# Changing the interface of a minibinder for a DUF2642 protein

The target is a DUF2642 domain-containing protein from a Verrucomicrobiota bacterium.

Target sequence: MRGYKRFAINALIWCVRLDLNQHACSMIEDIKRLVKSNPFKSFSIHLASGEVVVTSADTISISPKGDRINVFTSDGNFHLINAVQITELEVA

Starting minibinder sequence: DEEEEEEREREMRRKLKQLRKLFKKFGFNVEIIVESRTTVIIKISKSAMRRLMKSKAFAHILPFMTKLVSKFMISINIVGVPD

Computed backbone of the complex, before any changes:
Amino acid sequence: MRGYKRFAINALIWCVRLDLNQHACSMIEDIKRLVKSNPFKSFSIHLASGEVVVTSADTISISPKGDRINVFTSDGNFHLINAVQITELEVA
Amino acid sequence: DEEEEEEREREMRRKLKQLRKLFKKFGFNVEIIVESRTTVIIKISKSAMRRLMKSKAFAHILPFMTKLVSKFMISINIVGVPD
């Protein structure tokens, strides 16, 4: 049944999207806790493209909507990260 | 589907060309690479990177990049490369 198979695929896509939003929100809340930690502990944001290392609370900011993260890294680069793309956080 | 993904890719590349022009408007030559479906790399010289981050130009460029990140569900990395 092609119509049923397409409908089931669309429902699966919607369920995956909801999971991604919940995952992204959880990652953002974890990042907020790490940024506020005292003493600050360096952590890594893992993406499919590689890792982004956060070495100071002053180098990272979270958008007001909580869906994007800006990071200035110690190598002088800039990363504008969509929170849905974060696969893992690793604390050093 | 494949047709929708092709349309998304074309629109994204048009917007990336606009982004390159915006960099150029402020005096920055950049190379923009679509590394994957989720990742865009902007290559700029290390000296130009330092100028960009200290300039008022970044205040105009960042909102444009932010819209692309949201619309296309991508991340954008600006990488300083040796000349």

All structures and binding effects described here are computed predictions, and none has been measured.

## 1. Ser70Glu

Ser70, in the binder's third helix, forms a hydrogen bond with target Arg68. Replacing it with glutamate leaves predicted affinity about the same, so the starting design stays. Glu70 makes a salt bridge to target Lys65 but also approaches the negatively charged target Asp67, and the attraction and repulsion may cancel.

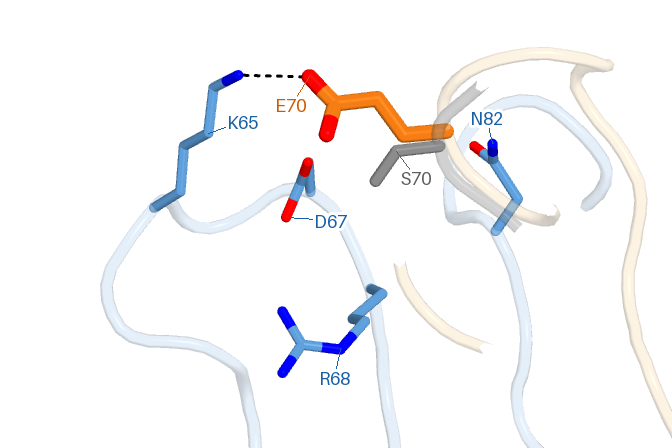
Ser70Glu is shown with the old side chain gray, the new one orange, and target Lys65, Asp67, Arg68 and Asn82 blue. Here and below, any dashes link polar atoms that lie close in one sampled model; the description keeps to bonds found in a majority of the models.

## 2. Thr39Ser/Ile74Val

Thr39, in the binder's second strand, rests against target Ser49, while binder loop residue Ile74 grazes target Asn82. The predicted effect of shortening both is neutral, and neither change is kept. Ser39 only brushes Ser49, and Val74 remains marginal to Asn82, suggesting that the removed methyl groups contribute little.

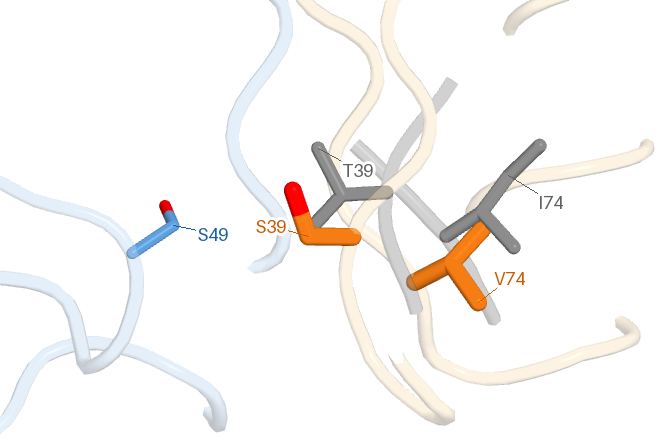
Thr39Ser is shown beside target Ser49.

## 3. Val69Thr

Binder Val69, in the third helix, lies against target Arg68, Leu80 and Asn82, and its backbone hydrogen-bonds to Asn82. The threonine variant ties with the starting design and is set aside. Thr69 keeps the backbone bond and adds a hydrogen bond to Arg68, and binder Met65 meets Leu80. Lost packing against Asn82 may offset these gains.

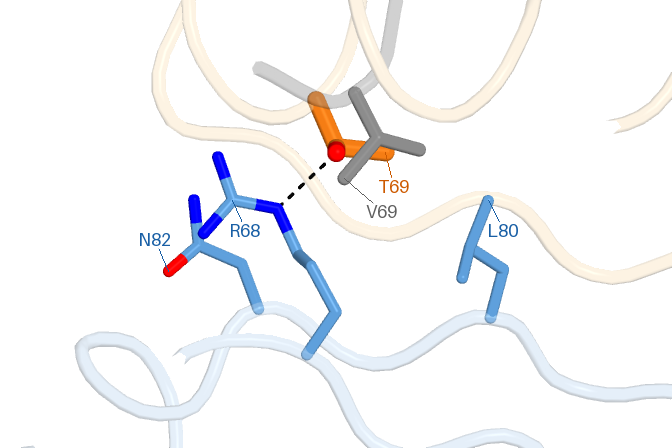
Val69Thr appears with target Arg68, Leu80 and Asn82.

## 4. Met49Leu/Ser75Met

Met49, in the binder's second helix, contacts target Asn77. Ser75, in its third strand, hydrogen-bonds to the backbone of target Asn82. This variant underperforms in silico and is dropped. Leu49 only skims target Gly76 and Asn77, while Met75 trades the hydrogen bond for nonpolar contact with target Leu47 and Ile81. Either loss could be responsible.

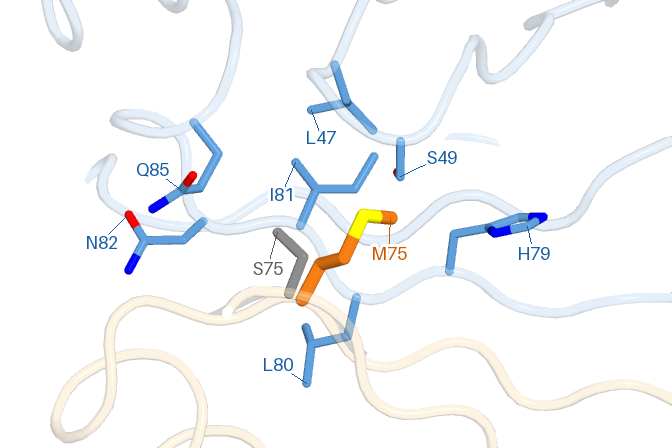
Ser75Met is drawn among target residues including Leu47, Ile81 and Asn82.

## 5. Thr66Glu

Thr66, in the binder's third helix, leans on target Arg68. With glutamate here, predicted affinity rises, and the variant becomes the best design so far. Glu66 retains that contact, forms a salt bridge with Arg68 and reaches target Leu80. Both its charge and its length are plausible causes, since the methylene groups of glutamate can cover nonpolar surface.

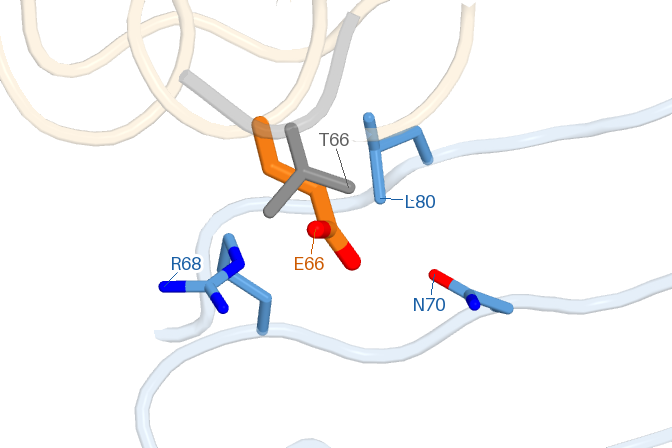
Thr66Glu is shown with target Arg68, Asn70 and Leu80.

## 6. Ser75Gln

Binder Ser75, whose hydroxyl bonds to the backbone of target Asn82, now changes alone. The result is inferior by the score, so serine stays. Gln75 touches target Leu47 and Ile81 and hydrogen-bonds to target Ser49 instead. The longer side chain seems to overshoot the Asn82 backbone, and its new contacts apparently do not compensate.

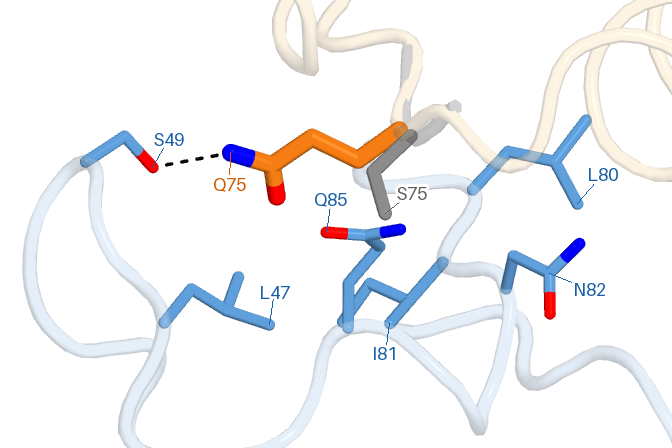
Ser75Gln appears near target Leu47, Ser49, Ile81 and Asn82.

## 7. Glu66Gln

Binder Glu66 contacts target Leu80 and pairs with target Arg68. Glutamine has a similar shape but no charge. Predicted affinity holds about level, and glutamate is retained. Gln66 loses the salt bridge yet still lies against both residues, suggesting that reach matters more than charge in the advantage over threonine.

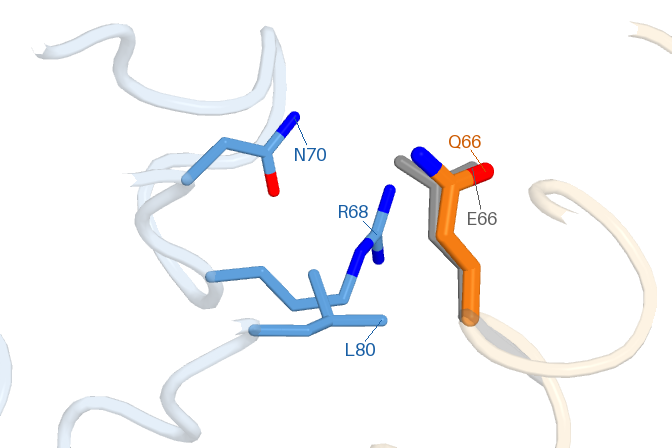
Glu66Gln is drawn with target Arg68, Asn70 and Leu80.

## 8. Ser75Ile/Ile78Arg

Both changes fall in the binder's third strand. Ser75 bonds to the backbone of target Asn82, and Ile78 meets target Phe78 through both backbone pairing and packing. The predicted effect is strongly negative, and the variant is discarded. No reliable bound arrangement emerges, so new contacts cannot be assigned. Isoleucine cannot replace serine's side-chain hydrogen bond, and arginine brings charge to a nonpolar contact. Either could disrupt the interface.

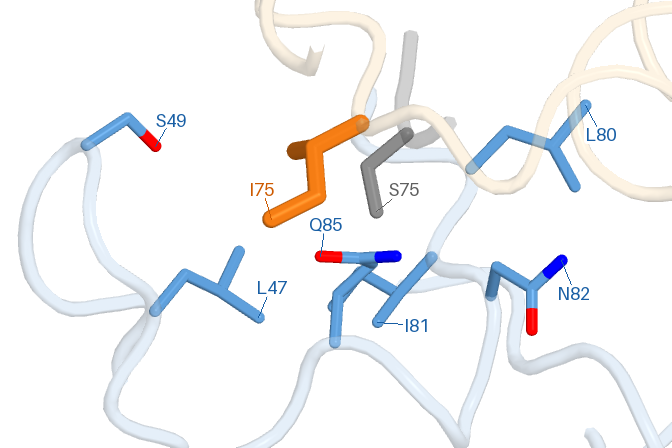
Ser75Ile is shown near target Leu47, Ile81 and Asn82, with the variant superimposed on the earlier design's pose.

## 9. Thr39Ala/Ser75Asn

Binder Thr39 sits against target Ser49, and binder Ser75 bonds to the backbone of target Asn82. The variant outperforms the best design so far in silico, and both changes are carried forward. Ala39 scarcely reaches Ser49, whereas Asn75 preserves the hydrogen bond and adds contact with target Ile81 and Gln85. Asparagine, a methylene shorter than glutamine, may fit this site well, although its effect is not separated from that of Ala39.

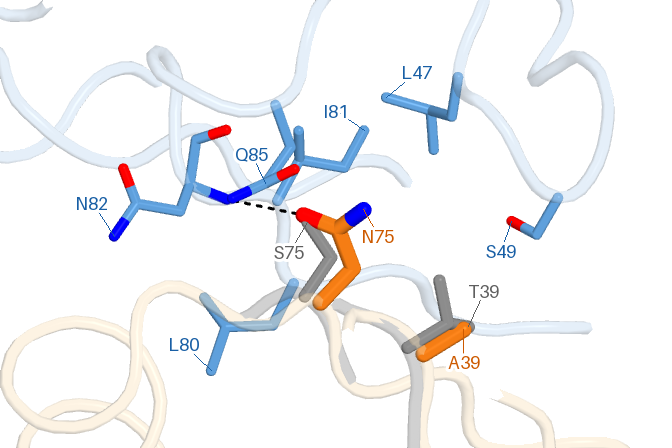
Ser75Asn and Thr39Ala appear with target residues including Ser49, Ile81, Asn82 and Gln85.

## 10. Ser70Arg/Met73Leu

Binder Ser70 now hydrogen-bonds to target Asp67 and Arg68. Binder loop residue Met73 touches target Val84 and bonds through its backbone to target Gln85. Predicted affinity falls, and the pair is rejected. Leu73 preserves the methionine's contacts. Arg70 forms a salt bridge with Asp67 but lies near target Lys65 and Arg68, making repulsion between positive charges a possible cause. A cost from Leu73 cannot be excluded.

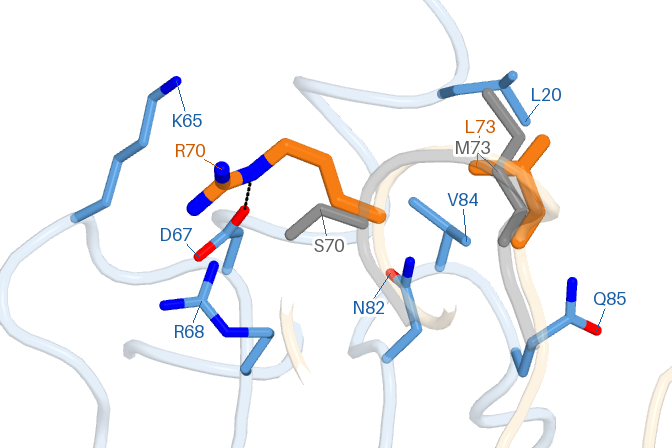
Met73Leu and Ser70Arg are shown with target Lys65, Asp67, Arg68, Val84 and Gln85.

## 11. Phe58Leu/Ile76Val

Phe58, in the binder's third helix, contacts target Phe78. Ile76, in its third strand, pairs backbone to backbone with target Leu80. The variant is inferior by the score and is not kept. Leu58 has no persistent target contact, while Val76 maintains the pairing. Either the lost aromatic contact or the reduced bulk at position 76 might account for the decline.

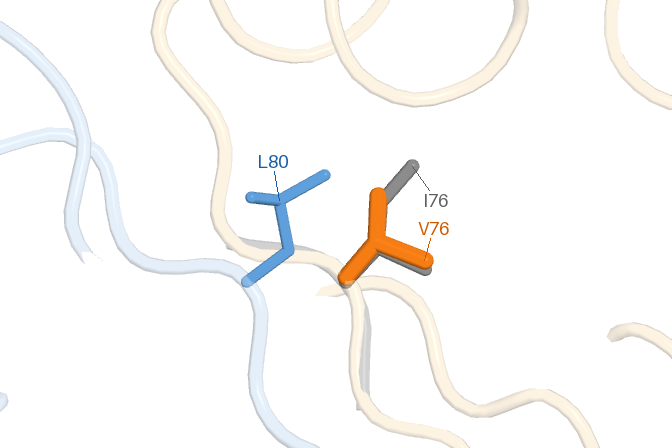
Ile76Val is drawn beside target Leu80.

## 12. Glu66Gln

This change recurs in a binder that now carries Ala39 and Asn75, with Glu66 still touching target Leu80 and salt-bridged to target Arg68. The predicted effect is again neutral, and Glu66 stays. Gln66 keeps its packing against both residues, supporting the inference that the charge is dispensable.

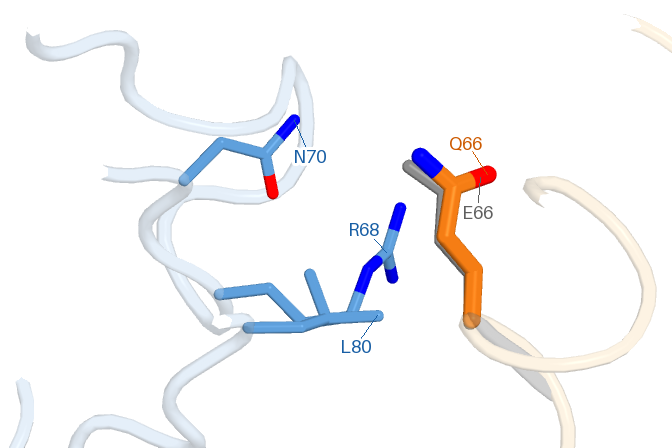
Glu66Gln appears alongside target Arg68, Asn70 and Leu80.

## 13. Glu66Tyr/Ile74Tyr

Tyrosines replace binder Glu66, which engages target Arg68 and Leu80, and binder Ile74, which grazes target Leu80 and Asn82. The variant underperforms by a wide margin in silico and is dropped. Tyr66 loses the salt bridge but contacts target Ser63, Arg68, Asn70 and Leu80, with hydrogen bonds to Asn70 and, through its backbone, Arg68. Binder Met65 also reaches Leu80, while Tyr74 only brushes Asn82. These contacts do not explain the decline, though either ring may be hard to accommodate.

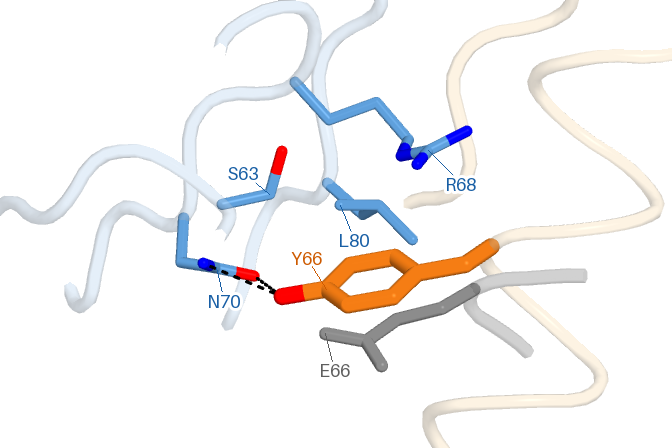
Glu66Tyr is shown with target Ser63, Arg68, Asn70 and Leu80.

## 14. Ala39Ser/Met73Gly

Binder Ala39 lightly touches target Ser49, and binder Met73 contacts target Val84 and Gln85. By the score, the variant is comparable to the best design so far, which stays. Ser39 remains peripheral. Gly73 gives up Val84 but keeps the backbone hydrogen bond to Gln85, so the methionine side chain appears to add little.

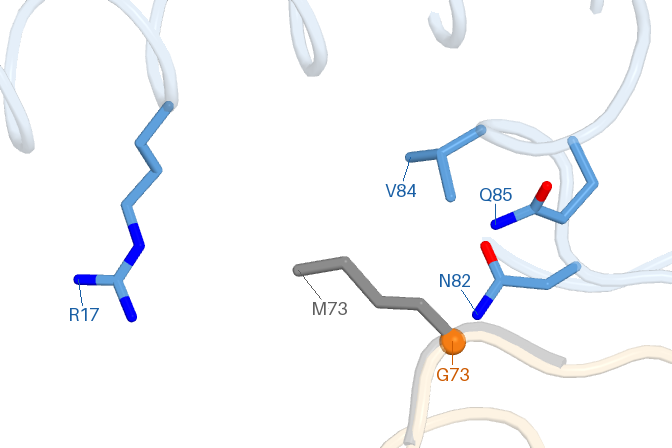
Met73Gly is drawn with target Arg17, Asn82, Val84 and Gln85.

## 15. Ile74Leu

Binder Ile74 makes only glancing contact with target Leu80 and Asn82. When its isomer leucine takes its place, predicted affinity falls, so isoleucine is retained. Leu74 makes the same faint contacts, and binder Asn75 gains one with target Leu47. The interface offers no clear explanation, but branching near the backbone may help shape the binder's loop.

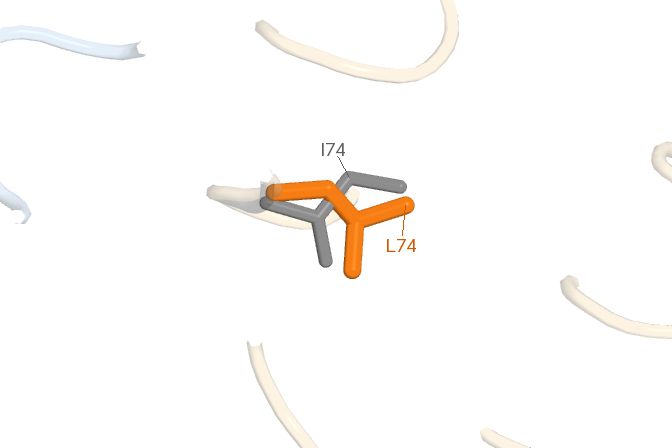
Ile74Leu is shown with no target residue close enough to be drawn.

## 16. Thr38Ser/Phe58Lys

Binder loop residue Thr38 rests on target Gln85, and binder Phe58 on target Phe78. Predicted affinity is essentially unchanged, and neither change is adopted. Ser38 only skims Gln85, and Lys58 finds no lasting partner. Elsewhere, binder Met49 leaves target Asn77, binder Glu66 exchanges target Leu80 for a hydrogen bond to target Asn70, and binder Ile76 and Ile78 meet Leu80. This redistribution may balance the losses.

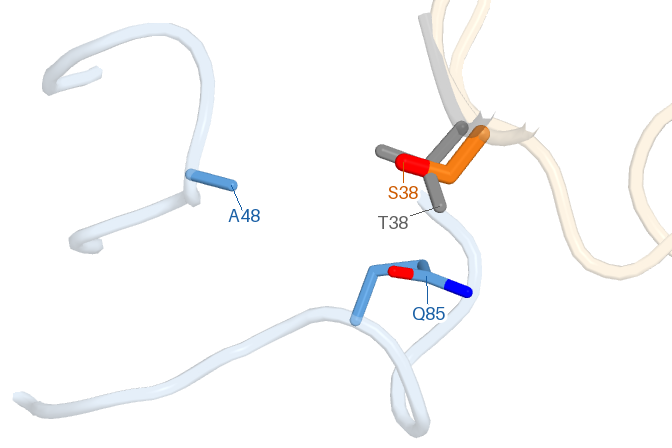
Thr38Ser appears beside target Ala48 and Gln85.

## 17. Phe58Arg

Binder Phe58, the neighbor of target Phe78, now changes alone. The variant performs about equally in silico, and phenylalanine stays. Arg58 makes no stable target contact. Binder Met49 and Glu66 shift as in variant 16, while binder Met65 and Ile76 contact target Leu80. The aromatic contact thus seems replaceable, which points toward Ile76Val as the cost in variant 11 without proving it.

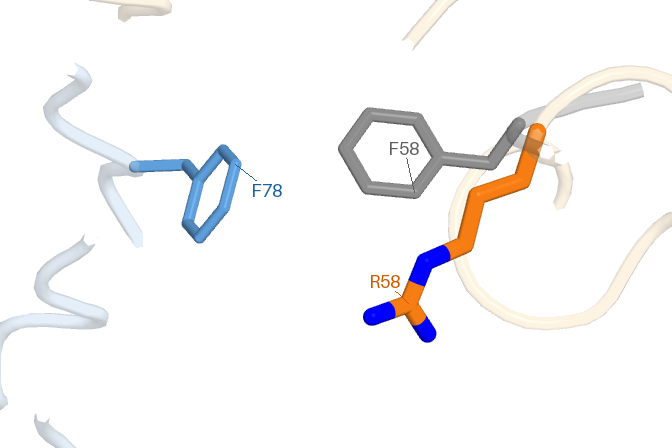
Phe58Arg is shown with target Phe78.

## 18. Ile76Glu

Binder Ile76 pairs with the backbone of target Leu80. Glutamate here has a large negative predicted effect and is rejected. The complex can no longer be modelled with confidence. Although glutamate has the same backbone groups, its charge probably suits the nonpolar surroundings poorly and may unsettle the strand.

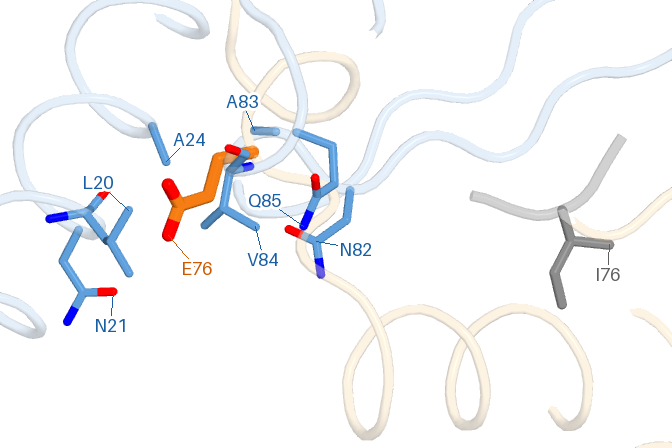
Ile76Glu is drawn near target Asn82, Ala83, Val84 and Gln85, with the variant overlaid on the earlier design's pose.

## 19. Ser70Asp/Ile78Val

Binder Ser70 hydrogen-bonds to target Asp67 and Arg68, and binder Ile78 pairs with and lies against target Phe78. The variant is superior by the score, and both changes are kept. Asp70 forms a salt bridge with Arg68 despite the nearby Asp67, and Val78 preserves the isoleucine's interactions. Binder Phe58 gains target Phe72, binder Met65 gains target Leu80, and binder Glu66 hydrogen-bonds to target Asn70, while binder Met49 loses target Asn77. The salt bridge, a closer fit around the smaller valine, or both may underlie the gain.

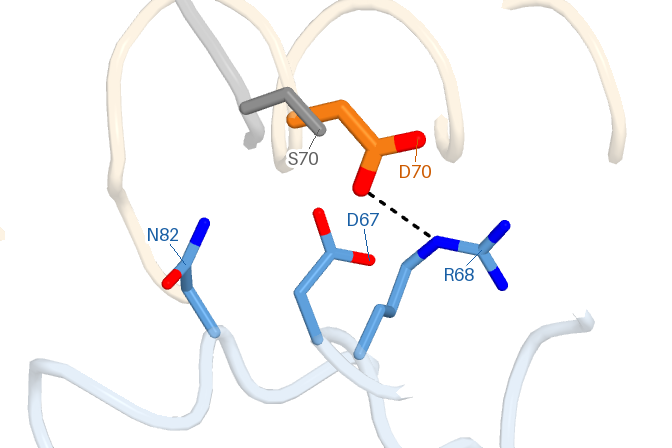
Ser70Asp appears with target Asp67, Arg68 and Asn82.

## The final design

Variant 19 is the best overall and carries Thr39Ala/Thr66Glu/Ser70Asp/Ser75Asn/Ile78Val. It far outperforms the starting design in silico, and its interface is predicted with confidence.

Final sequence: DEEEEEEREREMRRKLKQLRKLFKKFGFNVEIIVESRTAVIIKISKSAMRRLMKSKAFAHILPFMEKLVDKFMININVVGVPD

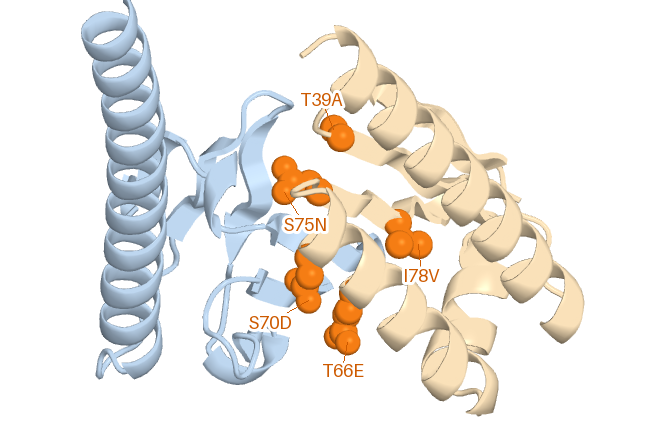
The whole final complex is shown with the target pale blue, the binder pale orange, and side chains that differ from the start as orange spheres.

## What the target wants from a binder

The predictions favor a binder strand that pairs with the target's strand, joining binder positions 76 and 78 to target Leu80 and Phe78, with binder Asn77 bonding to target His79 between them. Isoleucine is preferred at 76, and valine or isoleucine suits 78. Position 75 favors a short polar side chain that bonds to the backbone of target Asn82, as asparagine and serine do.

Beside this strand, binder Met53, Phe58, Leu62, Met65 and Val69 cover the target's nonpolar patch of Phe72, Phe78 and Leu80. Binder position 66 favors glutamate or glutamine, long enough to span target Arg68 and Leu80. Aspartate at 70 also engages Arg68, though its benefit is seen only together with Val78. Binder positions 38, 39, 58 and 73 appear more tolerant.

The predictions argue against glutamate at binder position 76, glutamine at 75 and leucine at 74. Paired changes also cast doubt on arginine at 70 or 78, tyrosine at 66 or 74, nonpolar residues at 75 and valine at 76. Above all, they favor keeping the paired strand's nonpolar side chains and the hydrogen bond to the target's Asn82 backbone over simply adding contacts.